A nanobody against a Bacillales 8-oxo-dGTP diphosphatase

The target was 8-oxo-dGTP diphosphatase from Bacillales: MTAVINKNGYEFLECIPLNEHEVKNYEPLAGSYAVVRFGAKYLICFNTWRKQWELPAGGRDDEETAKECAIRELFEETAQVVHDMDFKGLLKVRKPDGAIKFNPIYFADLEYIVPFKENNETDKICSGI

The starting nanobody, numbered sequentially like the target, was: DVQLQESGGGLVQAGGSLRLSCAASGSIDSFLVVGWWRQAPGKEREFVARIMNRVRIALADSVKGRFTISIDSAENTLALQMNRLKPEDTAVYYCFARNRGKYWGQGTQVTVSS

Co-folded model of the target and the binder:
């Protein structure tokens, strides 16, 4: 299968399923993805700077854990608040400069989505298959 | 505009206790993250404790078992209970809150004498 390269030159190599305690064996650990399911749909957000639909994601800050990062990025980008998320694995990515990084993937299942309010970074949210 | 005001700092002998409090101009429960950082003379500001989403608590390794962080929703305050204080805990302690932006208090001095 041919690797997927986004328009910024990032190459998505594979998704590595593993237990969360094994994450320490993978370096460097980059920002977390937050995957939220609502019914049969998944939550994505429109990034007004990059002009594209994206999963909620971003880098760790303030000495947070990868899970805390996912929870915070979900809130910041979509206004959704969760108390916990399930670790699903690592996304192995090649950066444009050729270096490898690993993005933790977290999941939550929600019964409903709270109303979204537009902000400087994200101006709408959507759910889809 | 968010304003954070610390209180409860002071001078204490090693082994003693202090309780810091932080009042917020808006509801403290509305922040995703609230917490405490500290800065000792000649050092960079370092993480002490935080509460995420009112339930997820994290503490720096150097203070685990000695410090407790809590929210008092009725008083609209964030607290840091500091027990078994050591001279190395001497620092200016800053209240921190985060939603999309980060907000800092002005700091309160804690001095632990040997």
């Amino acid at each position: 299968m041919t690797a997927v390269i986004n328009k910024n030159g990032y190459e998505f190599l594979e998704c590595i399923p593993l237990n969360e305690h094994e994450v320490k064996n993978y370096e460097p650990l980059a920002g977390s993805y937050a995957v939220v399911r609502f019914g049969a749909k998944y939550l994505i957000c429109f990034n007004t700077w990059r002009k594209q639909w994206e999963l909620p994601a971003g880098g760790r800050d303030d000495e947070e854990t990868a899970k805390e990062c996912a929870i915070r990025e979900l809130f910041e980008e979509t206004a959704q608040v969760v108390h916990d998320m399930d670790f699903k694995g690592l996304l192995k990515v090649r950066k444009p400069d050729g270096a490898i990084k690993f993005n933790p993937i977290y999941f939550a299942d929600l019964e409903y989505i709270v109303p979204f309010k537009e902000n400087n970074e994200t101006d709408k949210i959507c759910s889809g298959i | 505009d968010v304003q954070l005001q610390e209180s409860g700092g002071g001078l204490v002998q090693a082994g003693g206790s202090l309780r810091l409090s932080c009042a917020a101009s808006g509801s403290i429960d509305s922040f995703l993250v609230v917490g405490w950082w500290r800065q000792a003379p000649g050092k960079e500001r370092e993480f002490v404790a935080r509460i995420m989403n009112r339930v997820r608590i994290a503490l720096a390794d150097s203070v685990k078992g000695r410090f407790t962080i809590s929210i008092d929703s009725a008083e609209n305050t964030l607290a840091l209970q500091m027990n078994r204080l050591k001279p190395e805990d001497t620092a200016v302690y800053y209240c921190f809150a985060r939603n999309r932006g980060k907000y800092w208090g002005q700091g309160t001095q804690v001095t632990v004498s040997s």

Every structure and binding outcome here came from computation rather than measurement.

The first design, A58G in the binder's CDR2, was predicted to bind more strongly than the starting nanobody and became the incumbent. Alanine had only grazed target E68, and glycine made no lasting contact. Binder F47 now rested against target E63, while binder R50 lost its hydrogen bond to that residue's backbone. Removing the methyl group may have let the neighbouring surfaces settle differently.

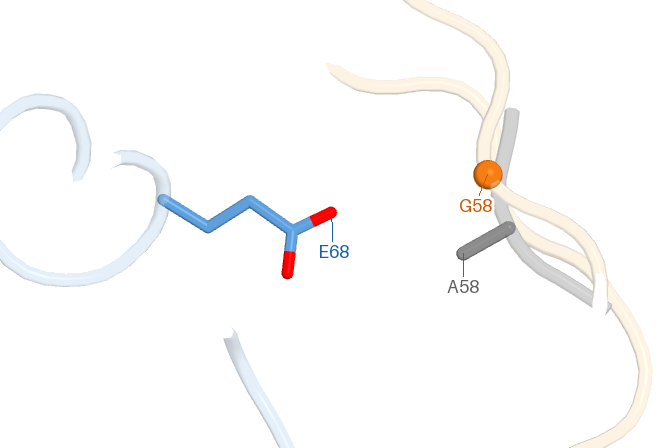
A58G beside target E68, with the old side chain gray, the new residue orange and the target blue. Dashes in these pictures mark polar contacts in a single prediction; a bond that most other predictions lack is treated as absent in the text.

All told, the R56Y design bound about as well as the incumbent in the prediction and was not kept. Arginine had touched target I71 and formed a salt bridge with D84, but lay near the positive K67. Tyrosine lay against target K67 and E68, and binder R100 left target N119. Relief from repulsion may have offset the lost attraction.

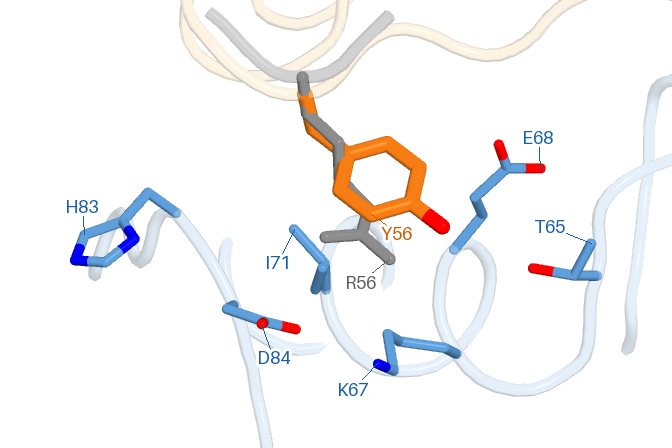
R56Y among target K67, E68, I71 and D84.

With M52I in CDR2, predicted binding weakened sharply. Methionine had rested on E68 and I71 of a target helix. The variant could not be placed reliably, so its contacts could not explain why another hydrophobic residue fared so poorly.

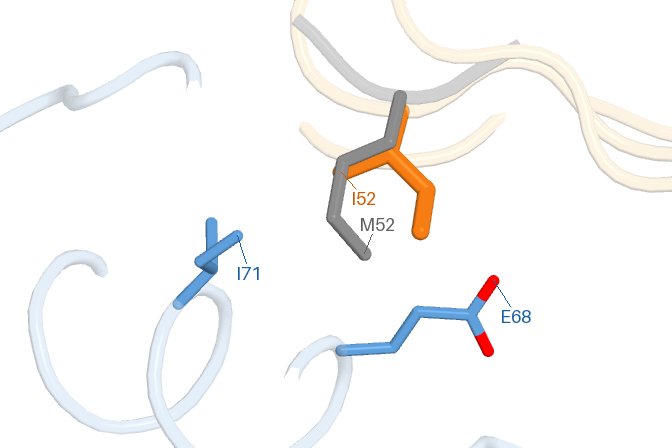
M52I beside target E68 and I71.

Against the incumbent, M52F was predicted to be weaker. No dependable binding arrangement emerged, though a rigid ring may have been too bulky for the space methionine occupied against target E68 and I71.

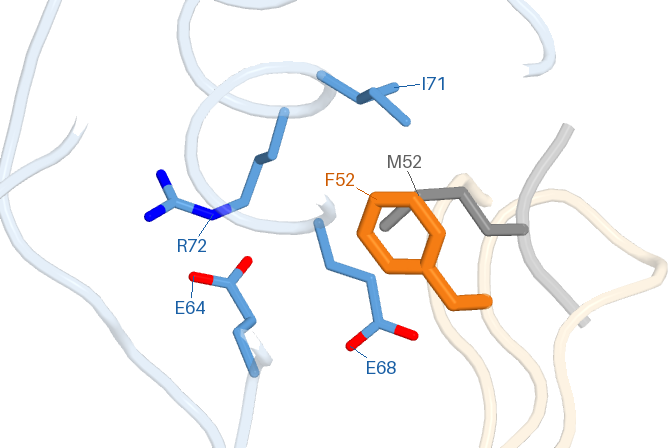
M52F among target E64, E68, I71 and R72.

Overall, the design pairing L32F in CDR1 with F96Y in CDR3 was predicted to bind more strongly, and both replacements were kept. Binder F32 retained leucine's contacts with target R72 and F75 and also reached the hydrophobic I71 and V81. Binder F96 had scarcely met target D62, whereas tyrosine, with its added hydroxyl, lay against it and formed a hydrogen bond. Binder R50 also gained contact with target E64. Either replacement could have supplied the benefit.

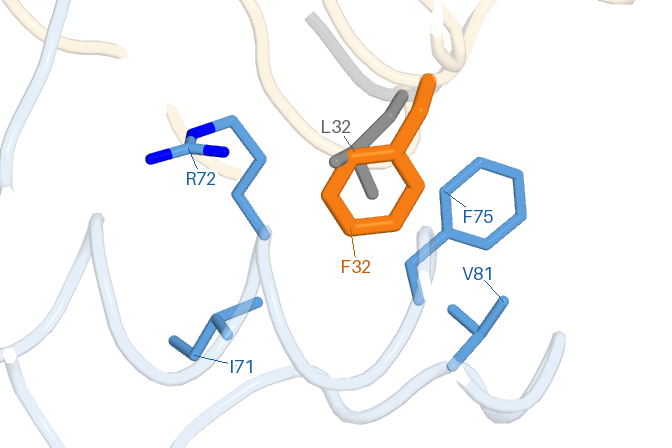
L32F among target I71, R72, F75 and V81.

With Y96N and K102H in CDR3, computed binding fell steeply, leaving no reliable placement. Binder Y96 had hydrogen-bonded to target D62, and binder K102 had formed salt bridges with target D61 and D62. A shorter asparagine and a mostly neutral histidine probably served this acidic loop poorly, though their effects were not separated.

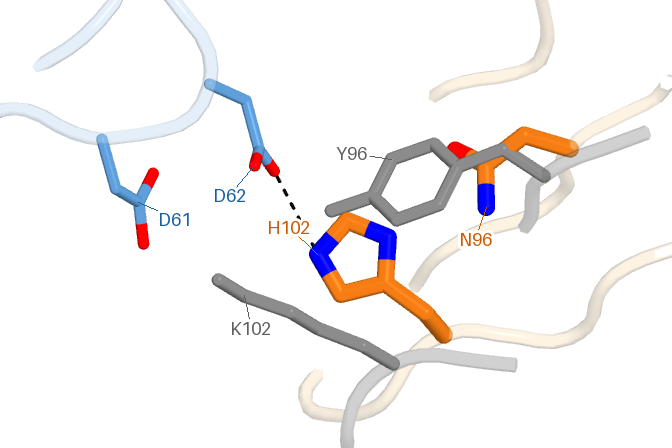
Y96N and K102H beside target D61 and D62.

R50D in CDR2 was predicted to be far weaker than the incumbent. Arginine had hydrogen-bonded to the target's D62 backbone, touched E64 and formed a salt bridge with E68. The variant found no convincing fit, plausibly because aspartate brought a negative charge to an acidic surface.

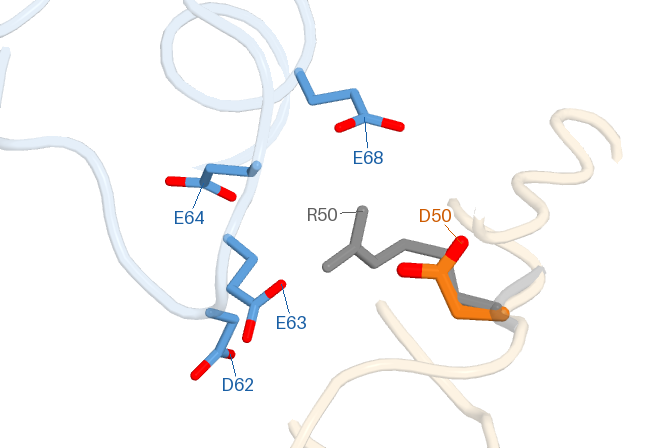
R50D laid onto the earlier design's pose, near target D62, E63, E64 and E68.

The R50N design bound much more weakly in the prediction, and its position was uncertain. Neutral asparagine could not reproduce the salt bridge to target E68, suggesting that the site needed arginine's charge or reach, beyond mere freedom from repulsion.

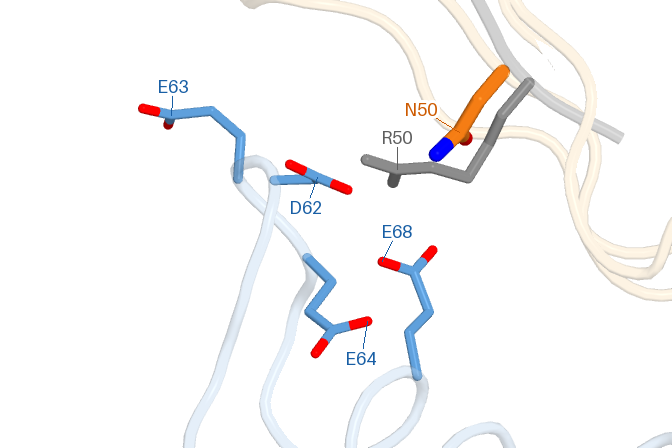
R50N near target D62, E63, E64 and E68.

With F32A, modelled binding weakened. Alanine touched target F75 and E76 but gave up I71, R72 and V81. Binder V33 and M52 picked up target R72, yet binder W37 lost target E63, and binder R50 lost target D62 and E64. The ring apparently both covered a hydrophobic patch and steadied contacts beyond it.

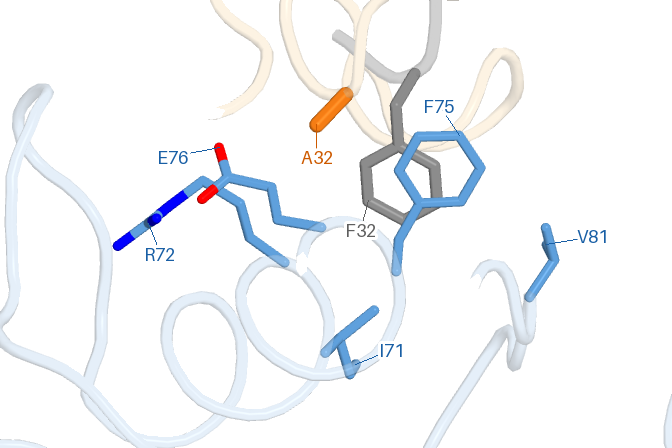
F32A among target I71, R72, F75, E76 and V81.

Compared with the incumbent, N53A in CDR2 was predicted to be stronger and was carried forward. Asparagine had leaned on target V81, whereas alanine only brushed V81, V82 and H83. Binder R50 and R100 lost contact with target E64 and E76, respectively. These contacts did not explain the gain, although a small nonpolar residue may have been easier to accommodate.

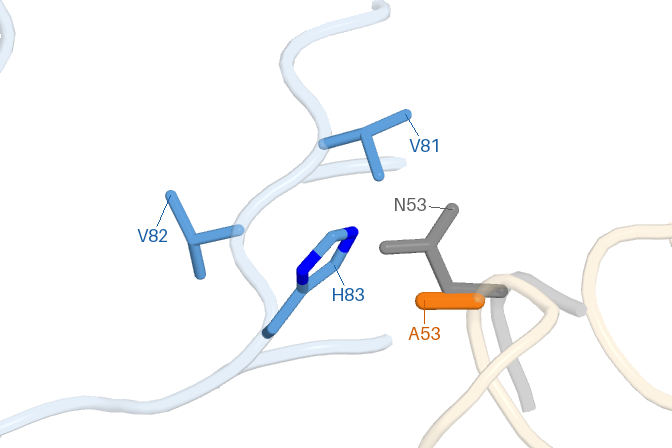
N53A beside target V81, V82 and H83.

Taken together, M52V, R56Y and the CDR3 replacement R98K gave stronger predicted binding and a new incumbent. Valine kept methionine's contacts with target E68 and I71 and added R72. Tyrosine lay along target K67, E68 and I71, surrendering the bonds to H83 and D84 but removing the repulsion from K67. Lysine retained the salt bridge to target D61, lost those to D62 and E76, and remained near the positive R72.

Elsewhere, binder F32 moved from target I71 and V81 toward E76, while binder V33 met target R72 and binder A53 met target F75. A better fit along the helix may have outweighed the lost salt bridges, but no single replacement could be credited.

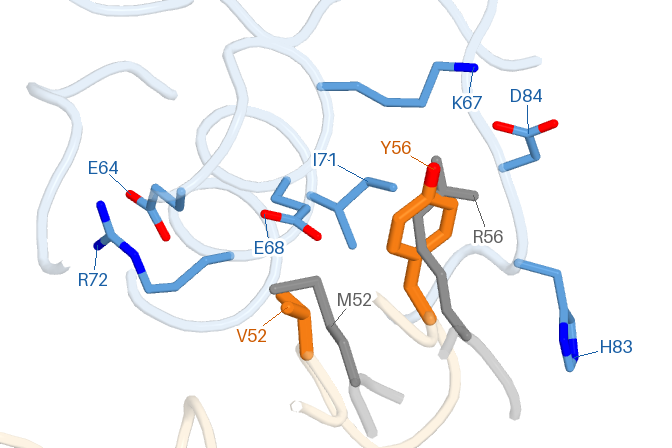
M52V and R56Y among target K67, E68, I71, R72 and D84.

With R50N in this new incumbent, predicted binding dropped sharply, and no trustworthy complex emerged. Arginine had again been engaging target D62, E64 and E68, and the remodelled interface apparently depended on it still.

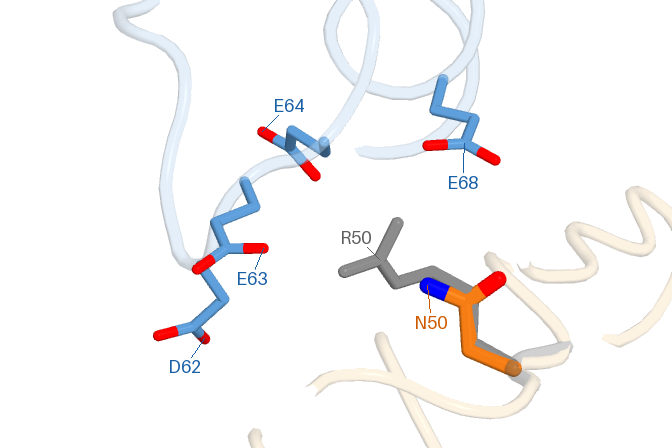
R50N laid onto the earlier design's pose, near target D62, E63, E64 and E68.

The combination of F32L, V55R and Y56R was predicted to be far weaker than the incumbent. Leucine kept target R72 and F75 but lost E76. In CDR2, binder R55 kept valine's contact with target H83 but lost V81. Binder R56 regained its bonds to target H83 and D84, along with the repulsion from K67, and left E68 and I71. Binder V33 and V52 also lost target R72, and binder A53 lost target F75. The added polar bonds seemingly could not repay the lost packing.

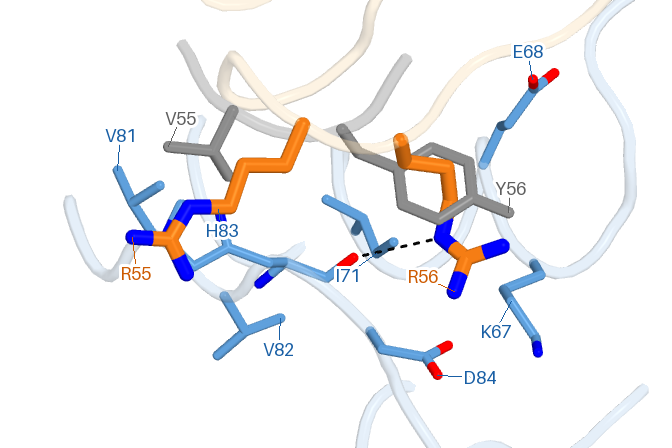
V55R and Y56R among target K67, I71, V81, H83 and D84.

The R50A design was predicted to bind much more weakly and had no secure placement. A methyl group could replace neither the hydrogen bond to the target's D62 backbone nor the salt bridge to E68, which probably accounted for the loss.

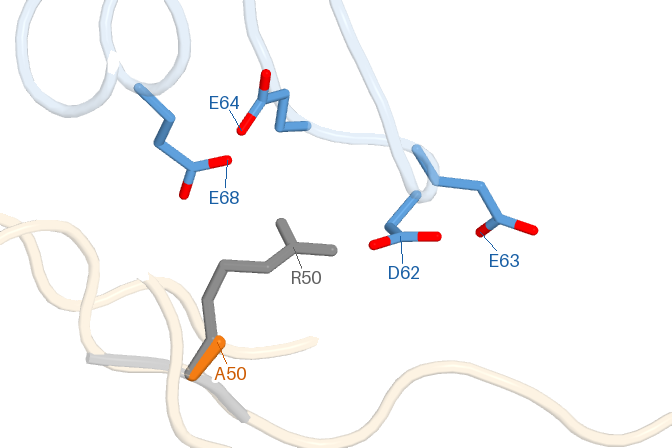
R50A laid onto the earlier design's pose, near target D62, E63, E64 and E68.

With A53V, V55L and K98L, computed binding weakened greatly, and the arrangement became uncertain. Binder A53 had touched target F75, and binder V55 had touched target V81 and H83. Larger side chains may have crowded these sites, while leucine at binder position 98 could not form the salt bridge to target D61. Their shares of the loss remained unknown.

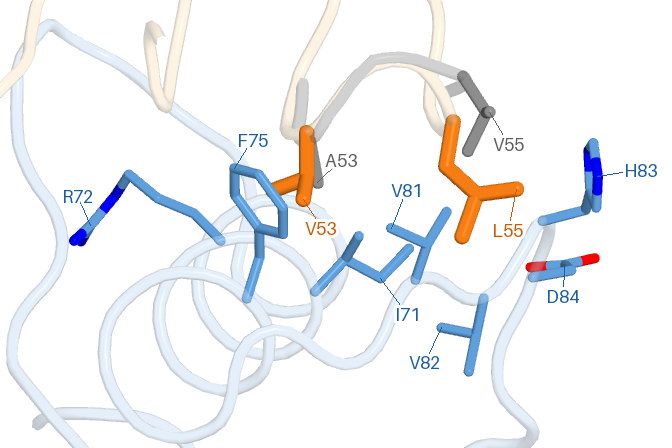
A53V and V55L laid onto the earlier design's pose, near target F75, V81 and H83.

Set against the incumbent, a design with D29T in CDR1, V52E and Y56N was predicted to be far weaker, with no credible fit. Binder D29 had only skimmed target F75, but binder V52 and Y56 had both covered target E68 and I71. A new negative charge near E68 and the loss of the aromatic ring were plausible causes, though neither was isolated.

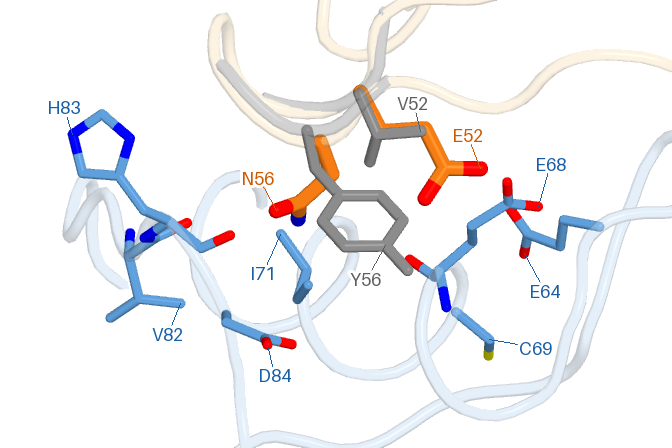
V52E and Y56N laid onto the earlier design's pose, near target E64, E68, I71 and H83.

On balance, the R54K design bound no differently in the prediction, and the incumbent stayed. Both side chains at this CDR2 position lay against target F75, suggesting that either long, basic residue would serve.

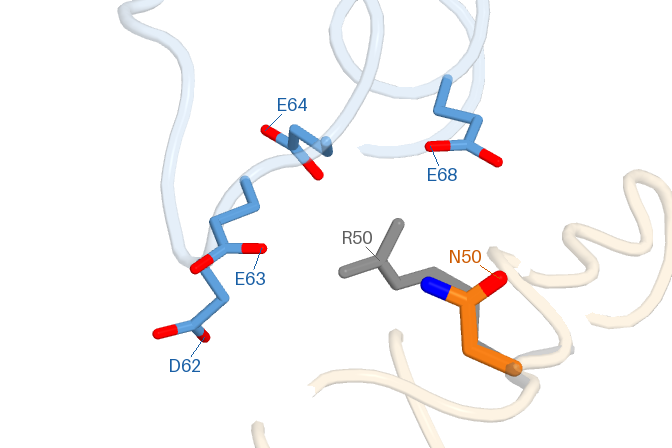
R50N laid onto the earlier design's pose, near target D62, E63, E64 and E68.



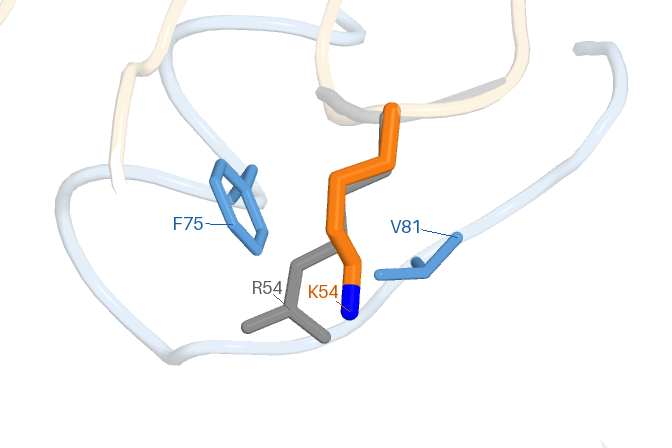
R54K beside target F75 and V81.

Just before R54K, and from the same incumbent, R50N had been tried together with K98Q, and predicted binding had weakened sharply. That design had no reliable placement. Neutral amides could not preserve the salt bridges from binder R50 to target E68 and from binder K98 to target D61. Because R50N alone had already been so damaging, the cost of K98Q could not be judged.

The best design overall carried L32F, M52V, N53A, R56Y, A58G, F96Y and R98K. Its interface was modelled with confidence, and it was predicted to bind far more strongly than the start: DVQLQESGGGLVQAGGSLRLSCAASGSIDSFFVVGWWRQAPGKEREFVARIVARVYIGLADSVKGRFTISIDSAENTLALQMNRLKPEDTAVYYCYAKNRGKYWGQGTQVTVSS

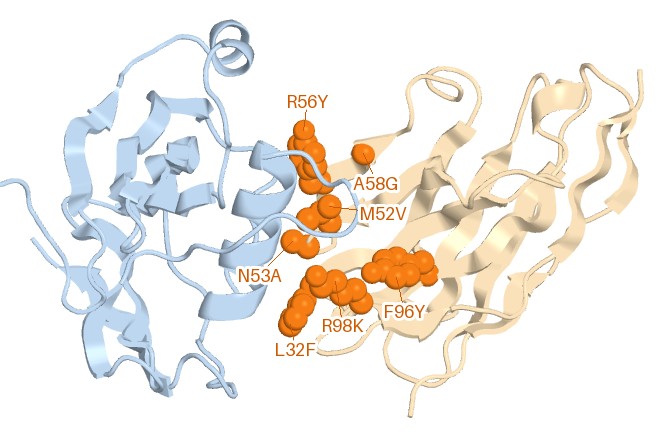
The final complex, with the target pale blue, the binder pale orange and side chains that differ from the start as orange spheres.

The predictions favored a binder that met the target's acidic D61, D62 and E68 with positive charges and hydrogen-bond donors. Binder R50 was the clearest requirement, since every replacement there was severely penalized. Binder Y96, K98 and K102 engaged the same region, though they were changed only in combinations.

Along the target's helix and the neighbouring V81, the predictions favored close, largely nonpolar packing: phenylalanine at binder position 32, a small alanine at 53, and valines at 52 and 55 in company with tyrosine at 56. Glycine suited position 58, and 54 accepted arginine or lysine. They disfavored shrinking binder F32, placing isoleucine or phenylalanine at 52 in the setting tested, and bringing acidic side chains toward target E68.